How does a helical binder grip a surface built largely from β-strands? The site on this PKD domain-containing protein from Kribbella mixes nonpolar side chains with threonines, and its loops add prolines and aspartates. A binder must cover the oily patches without stranding polar groups away from water.

The target sequence is: MKVQPNGRTLVNLDTIVYTDDSKMTRTTVTLLGFPVVVEATPISYTWSFGDGSPALTTSTPGKAYPSKEITHKYMKRAAVSLTLTTNYAARFNVADTGWQYVDGTVPITGPATPLLVREAVPVLVDPGR

The starting design, a 77-residue minibinder with two helices, is: PSILEKQLKALKAQLEYLDEQLKAMAEEEDDDDDDDDDEDEYKRERRMELIMAYIAIKAVIKFIENTIKWEEAAEKR

Predicted complex (target, then binder):
Amino acid sequence: MKVQPNGRTLVNLDTIVYTDDSKMTRTTVTLLGFPVVVEATPISYTWSFGDGSPALTTSTPGKAYPSKEITHKYMKRAAVSLTLTTNYAARFNVADTGWQYVDGTVPITGPATPLLVREAVPVLVDPGR
Amino acid sequence: PSILEKQLKALKAQLEYLDEQLKAMAEEEDDDDDDDDDEDEYKRERRMELIMAYIAIKAVIKFIENTIKWEEAAEKR
């Protein structure tokens, strides 16, 4: 999970969230002597902003600045932890016997991203000194 | 049938273990290693490996459970 600005944001500022985890992943593992091909595809993303706001579920991974595809505004000074739960649609094929889908989604929660929310302090600029 | 049930029990135990490992990795904060791209790449790859193993074990558990169900239905016919 990626956050912009990273580490610190301001009250009432659009804080951008996104992830690079958007592609289908395929791997083969051997279990009990059988090759198992597993495919997992992110189909939705559940964002927890750590400020008591409801979690946001999106069908897109978001984008980095300058795109503001997925944003959140913090309205109070706080130290918060953001988490992303990626919901995978998964299917598998045991020894080429046919594809089967895992029932529902496989939710995987990533590591918490710390963020310090500060207030903007008005600064008087002397226009012309 | 007894062999499949033993394998199912072992796989369920492995699944619980992987779930604990994934939760432990989720508790790791993004430390002051932000400048070390190799460390971030290792952490991402390791997490993806655990995710794929978790999904694979869930898949095989479902496969074995269905096999047991079909064998039980066949015995009752």

Every structure and effect described here comes from a model's predictions, and none has been tested in the laboratory. In each round, a script edits the binder, and the variant is compared with the current lead, the best design so far.

## Round 1: A53Q

A53Q is predicted to impair recognition of the target. True?

Not true; predicted recognition stays steady. On binder helix 2, A53 has no stable contact, while the longer glutamine reaches target V29. That extra touch brings no evident benefit, and the starting design remains the current lead.

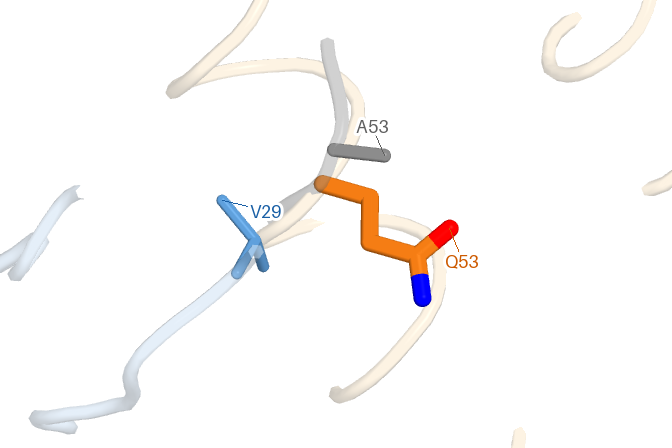
A53Q beside target V29, with the old side chain gray, the new one orange and target residues blue. In every panel, a dashed line is a polar contact in that particular model; the text follows the consensus of the predictions, so the two can differ.

## Round 2: E29A

Is the E29A variant modelled to hold the target more tightly?

Seemingly not; its predicted grip stays similar. E29, on binder helix 1, has no steady partner to lose. The variant cannot be placed confidently on the target, so alanine's role is uncertain, and the edit is dropped.

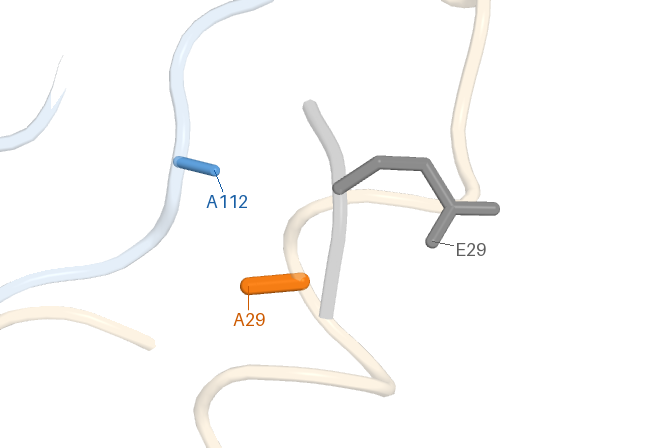
E29A near target A112, with the variant laid onto the earlier design's pose.

## Round 3: S2I

Could you tell me whether S2I improves predicted affinity?

No, computed affinity is steady. Neither serine nor isoleucine engages the target from this loop at the binder's N-terminus. Elsewhere, binder M52 loses contact with target R26 at no apparent cost. The current lead stands.

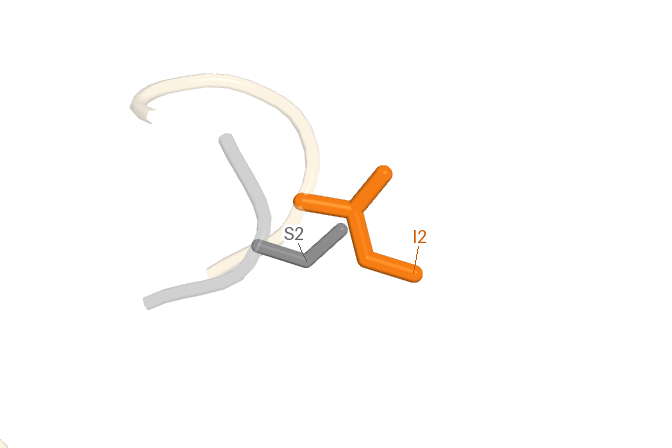
S2I, with no target residue close enough to draw.

## Round 4: A53Q, V60M and N66Q

Do A53Q, V60M and N66Q together weaken predicted binding?

No, they are predicted to strengthen it. All three sit on helix 2, where positions 53 and 66 make no steady contact before or after. V60 rests on target L31 and V36; methionine keeps L31 and exchanges V36 for L32, F34 and V94.

A long, flexible, nonpolar side chain plausibly covers this oily patch better, although V60M is not tested alone. Despite losing the salt bridge from binder K62 to target D103, this variant becomes the current lead.

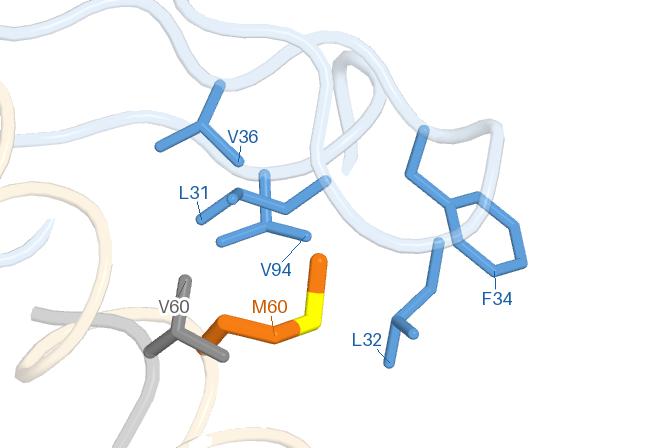
V60M among target L31, L32, F34, V36 and V94.

## Round 5: Q7E, M52L and A59N

What affinity change is expected from Q7E, M52L and A59N?

A predicted decrease, with no reliable pose for the variant. In the current lead, Q7 on helix 1 touches target L32. On helix 2, M52 spans target T25, R26, T27, V38 and A40, while A59 meets F92.

The edits put a charge beside a leucine, shorten a wide-reaching side chain and bring an amide against an aromatic ring. Any of these could be responsible, and none is kept.

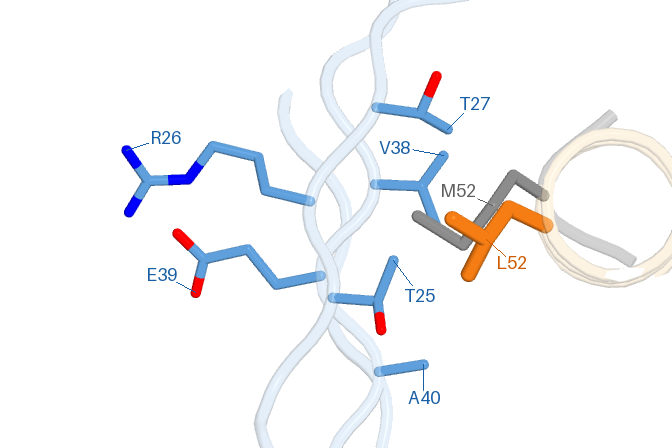
M52L with target T25, R26, T27, V38, E39 and A40.

## Round 6: I57T

Is I57T likely to strengthen binding in the model?

Yes, stronger binding is predicted. I57 on helix 2 presses against target L31, which the smaller threonine only grazes. Meanwhile, binder L11 gains contact with target L32, and binder K62 regains its salt bridge to D103 and hydrogen-bonds to the backbone of Y101.

Trimming this side chain may let the helices settle better against the target. I57T joins the current lead.

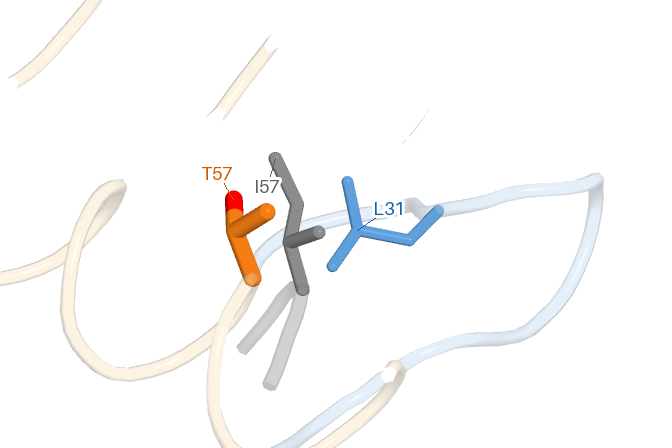
I57T next to target L31.

## Round 7: L11F, A26Y and Q66L

L11F, A26Y and Q66L are expected to impair recognition. True?

True; predicted recognition is severely impaired. Beforehand, L11 and A26 on helix 1 lie against target L32 and P111 respectively, and Q66 on helix 2 brushes target Q100.

The variant has no trustworthy pose. Two new aromatic rings may crowd the interface, and leucine lacks glutamine's hydrogen-bonding amide, but the effects cannot be separated. All three edits are discarded.

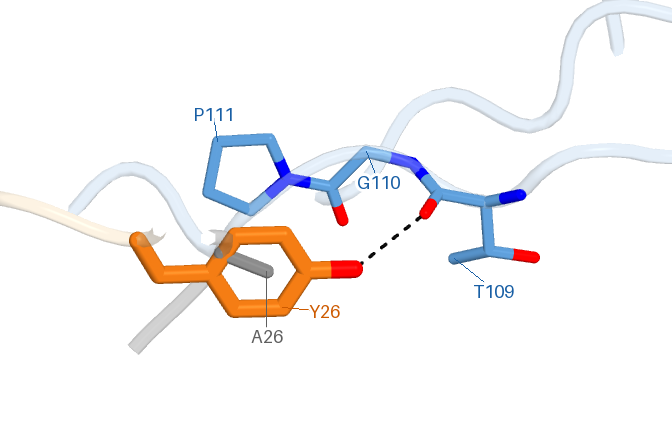
A26Y by target T109, G110 and P111.

## Round 8: I55Y

Does the modelled I55Y variant hold on more tightly?

Seemingly not; its predicted grip loosens sharply. I55, midway along helix 2, sits on target V38, whereas the tyrosine variant cannot be positioned with confidence. A bulky ring tipped with a hydroxyl probably fits poorly in this nonpolar space. Isoleucine stays.

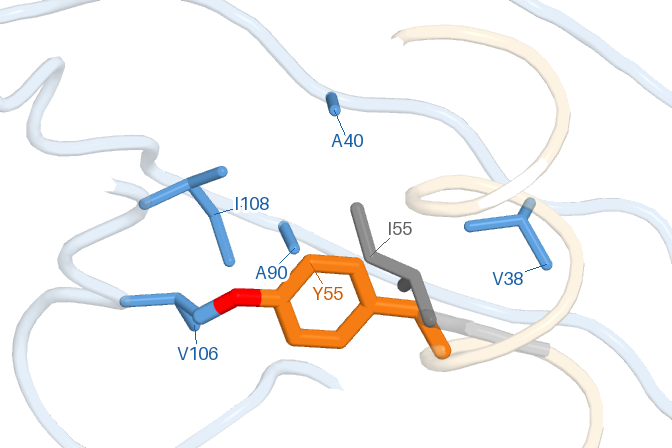
I55Y amid target V38, A40, A90, V106 and I108.

## Round 9: D31A

Does D31A improve the binder's computed affinity?

No, predicted affinity holds level. Position 31 on helix 1 has no lasting target contact as aspartate or alanine, so its charge seems to matter little. The current lead is unchanged.

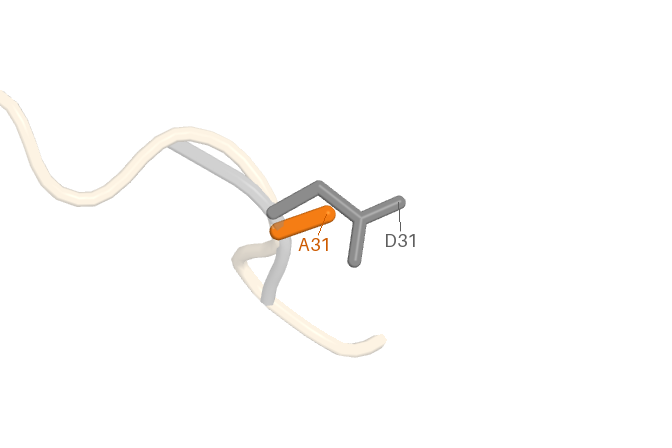
D31A, with no target residue near enough to show.

## Round 10: D30R

Does D30R make this a weaker binder in the model?

No, predicted binding is essentially unchanged. D30 on helix 1 just skims target A112 and P114, and arginine finds no steady partner. Neither target residue offers a charge to pair with, which may explain why reversing the sign does little. The edit is set aside.

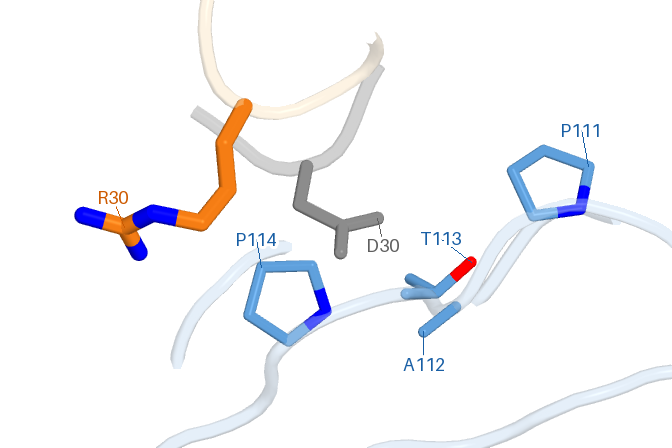
D30R near target P111, A112, T113 and P114.

## Round 11: D30A

What is the expected affinity change for D30A?

A predicted increase. Where aspartate only skims target A112 and P114, alanine settles against A112. Arginine also removes the negative charge, yet brings no gain, so the likely advantage is a small nonpolar group that fits against this loop. D30A enters the current lead.

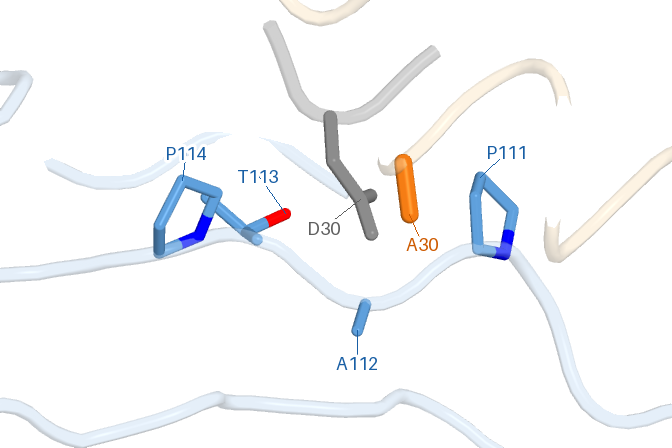
D30A alongside target P111, A112, T113 and P114.

## Round 12: E29R

Is E29R likely to strengthen modelled binding?

No, it is predicted to weaken it. In the current lead, E29 lies against target P111; arginine has no stable contact. Binder A26 also loses P111, although binder I55 gains target A90.

Loosening helix 1 from the proline may account for the decline. The neutral result for E29A comes from an earlier design, in which E29 lacks this contact. Glutamate is retained.

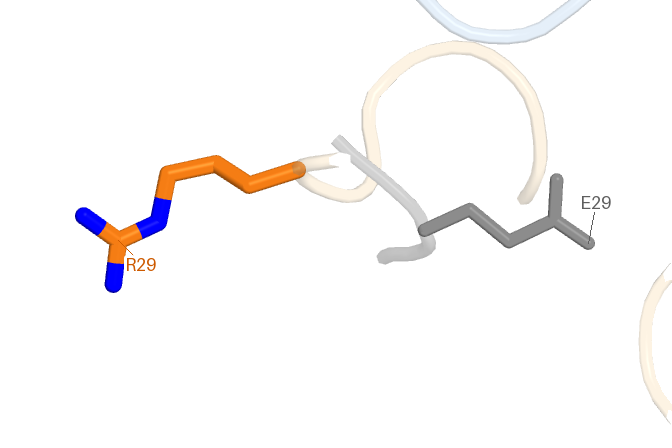
E29R, with the old binder laid onto the new pose and no target residue in range.

## Round 13: D31A, I51T and K62Q

D31A, I51T and K62Q are predicted to impair recognition. True?

Not true; predicted recognition improves. Position 31 still has no steady partner, and on helix 2, T51 keeps isoleucine's contacts with target Y88 and I108. K62 touches target F92, hydrogen-bonds to the Y101 backbone and forms a salt bridge with D103. Glutamine gives up F92 and the salt bridge, but bonds to the backbones of both Y101 and D103 and nestles against V102 and D103.

Elsewhere, binder I55 gains target Y88 and binder F63 gains F92, while binder M60 loses F34 and binder Q66 loses a hydrogen bond to Q100. An amide can both donate and accept hydrogen bonds, which may suit this loop, but its share of the gain is unknown. All three edits are carried forward.

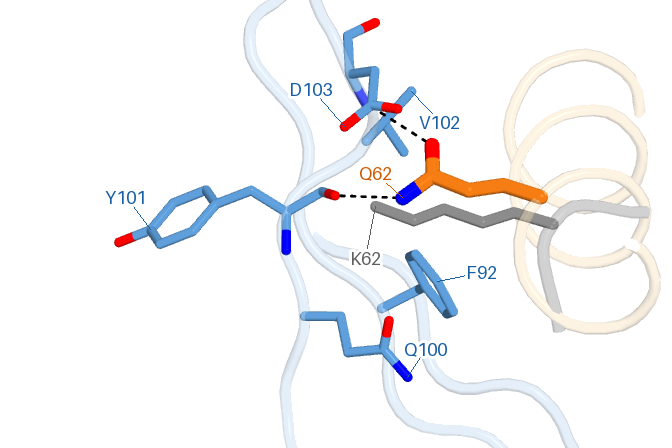
K62Q with target F92, Q100, Y101, V102 and D103.

## Round 14: P1N

Is the P1N variant predicted to grip the target more tightly?

Seemingly not; the modelled grip is much the same. The binder's first residue has no regular target contact as proline or asparagine, and the current lead stays.

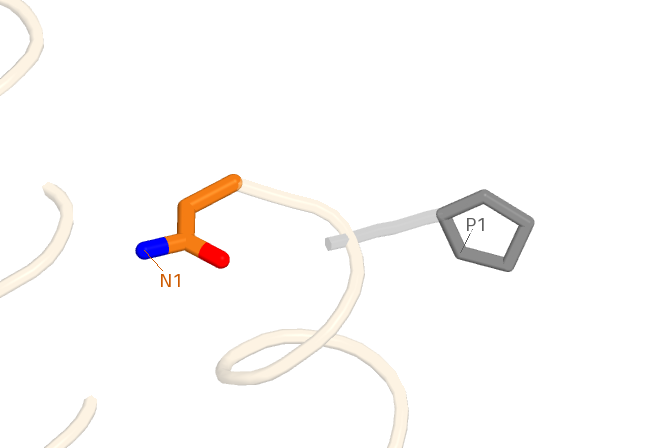
P1N, with the old binder laid onto the new pose and no target residue nearby.

## Round 15: Y54A

Can you say whether Y54A improves expected affinity?

No, predicted affinity drops. Y54 on helix 2 covers target V106 and I108, and alanine reaches neither. Removing the ring presumably leaves these nonpolar side chains more exposed, so tyrosine is kept.

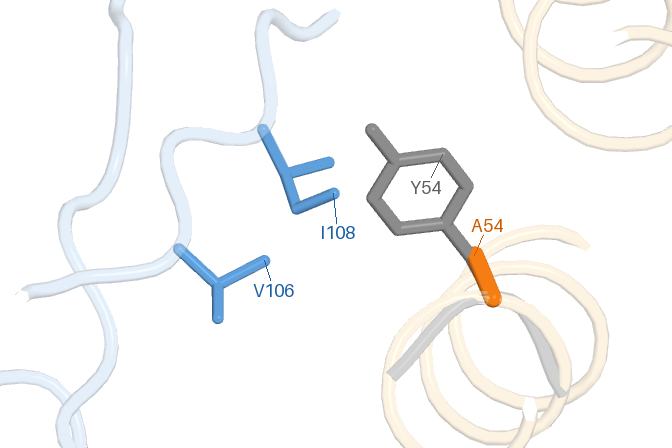
Y54A opposite target V106 and I108.

## Round 16: A10Q, R44K and R47F

Do A10Q, R44K and R47F make this a weaker binder in the prediction?

No, computed binding is about the same. Position 10 on helix 1 has no steady contact either way. On helix 2, R44 grazes target D20, whereas lysine sits near the like charge of target K2. R47 hydrogen-bonds to the backbone of target T109 and touches P111; phenylalanine instead lies on I108 and G110.

New packing may offset the lost hydrogen bond and possible repulsion. None of the edits is adopted.

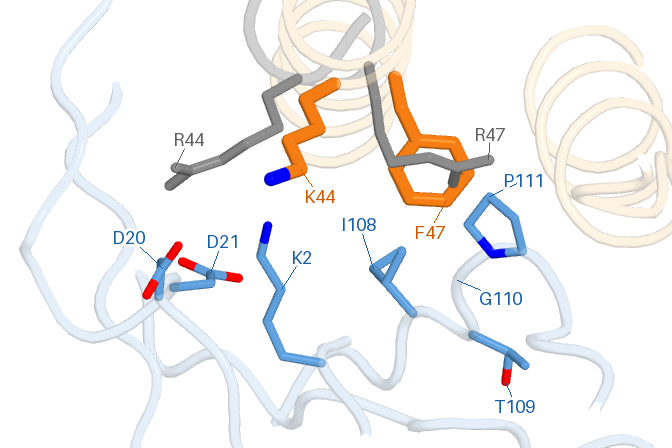
R47F and R44K with target K2, D20, D21, I108, T109, G110 and P111.

## Round 17: K23R

What affinity change is expected for K23R?

None to speak of, in the model. The edit preserves a positive charge on helix 1, and neither side chain engages the target steadily. The current lead is unchanged.

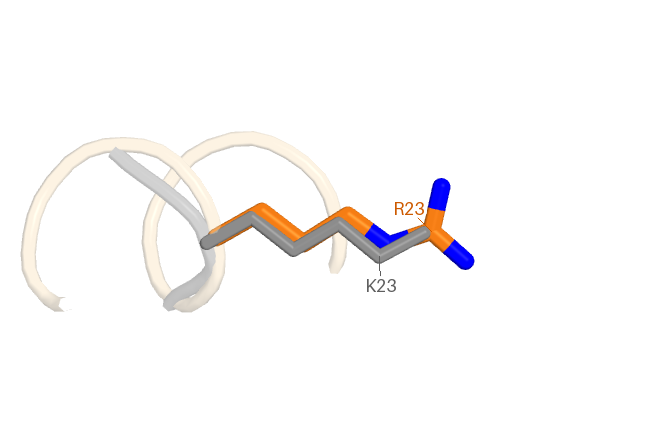
K23R, with no target residue within drawing range.

## What the target favors

The best design is the one from round 13, carrying D30A, D31A, I51T, A53Q, I57T, V60M, K62Q and N66Q. It is predicted to bind far better than the start, with a confidently modelled interface.

Its sequence is: PSILEKQLKALKAQLEYLDEQLKAMAEEEAADDDDDDDEDEYKRERRMELTMQYIATKAMIQFIEQTIKWEEAAEKR

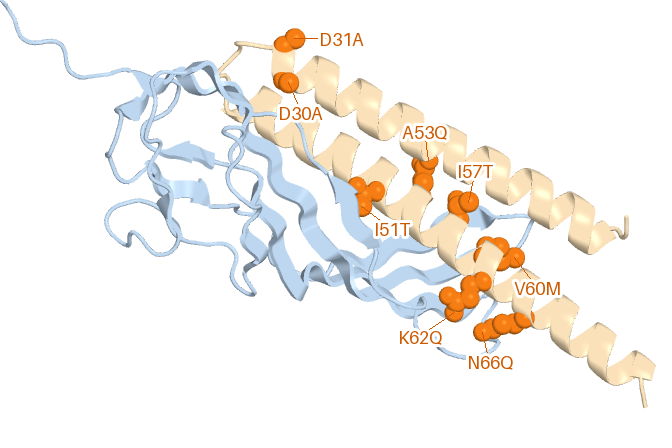
The final complex, with the target pale blue, the binder pale orange and side chains that differ from the start as orange spheres.

The predictions favor a mostly nonpolar face on binder helix 2. M52 spreads over target T25, T27, V38 and A40; Y54 covers V106 and I108; and I55 fits against V38, Y88 and V106. Further along, small A59 meets target F92, M60 reaches L31, L32 and V94, and F63 lies on F92 and V94. Threonine is preferred to isoleucine at binder position 57.

At the edges, the favored design uses polar side chains to bond to target backbone: R47 to T109, and Q62 to Y101 and D103. Helix 1 adds Q7 and L11 against target L32, A26 and E29 against P111, and a small nonpolar A30 against A112.

The predictions argue against tyrosine at binder position 55, alanine at 54 and arginine at 29. Extra bulk at 11 and 26 and added polarity at 7 and 59 are suspect too, though only tried in combinations. The edits tried at binder positions 1, 2, 23 and 31, which lack steady contacts, make little predicted difference on their own.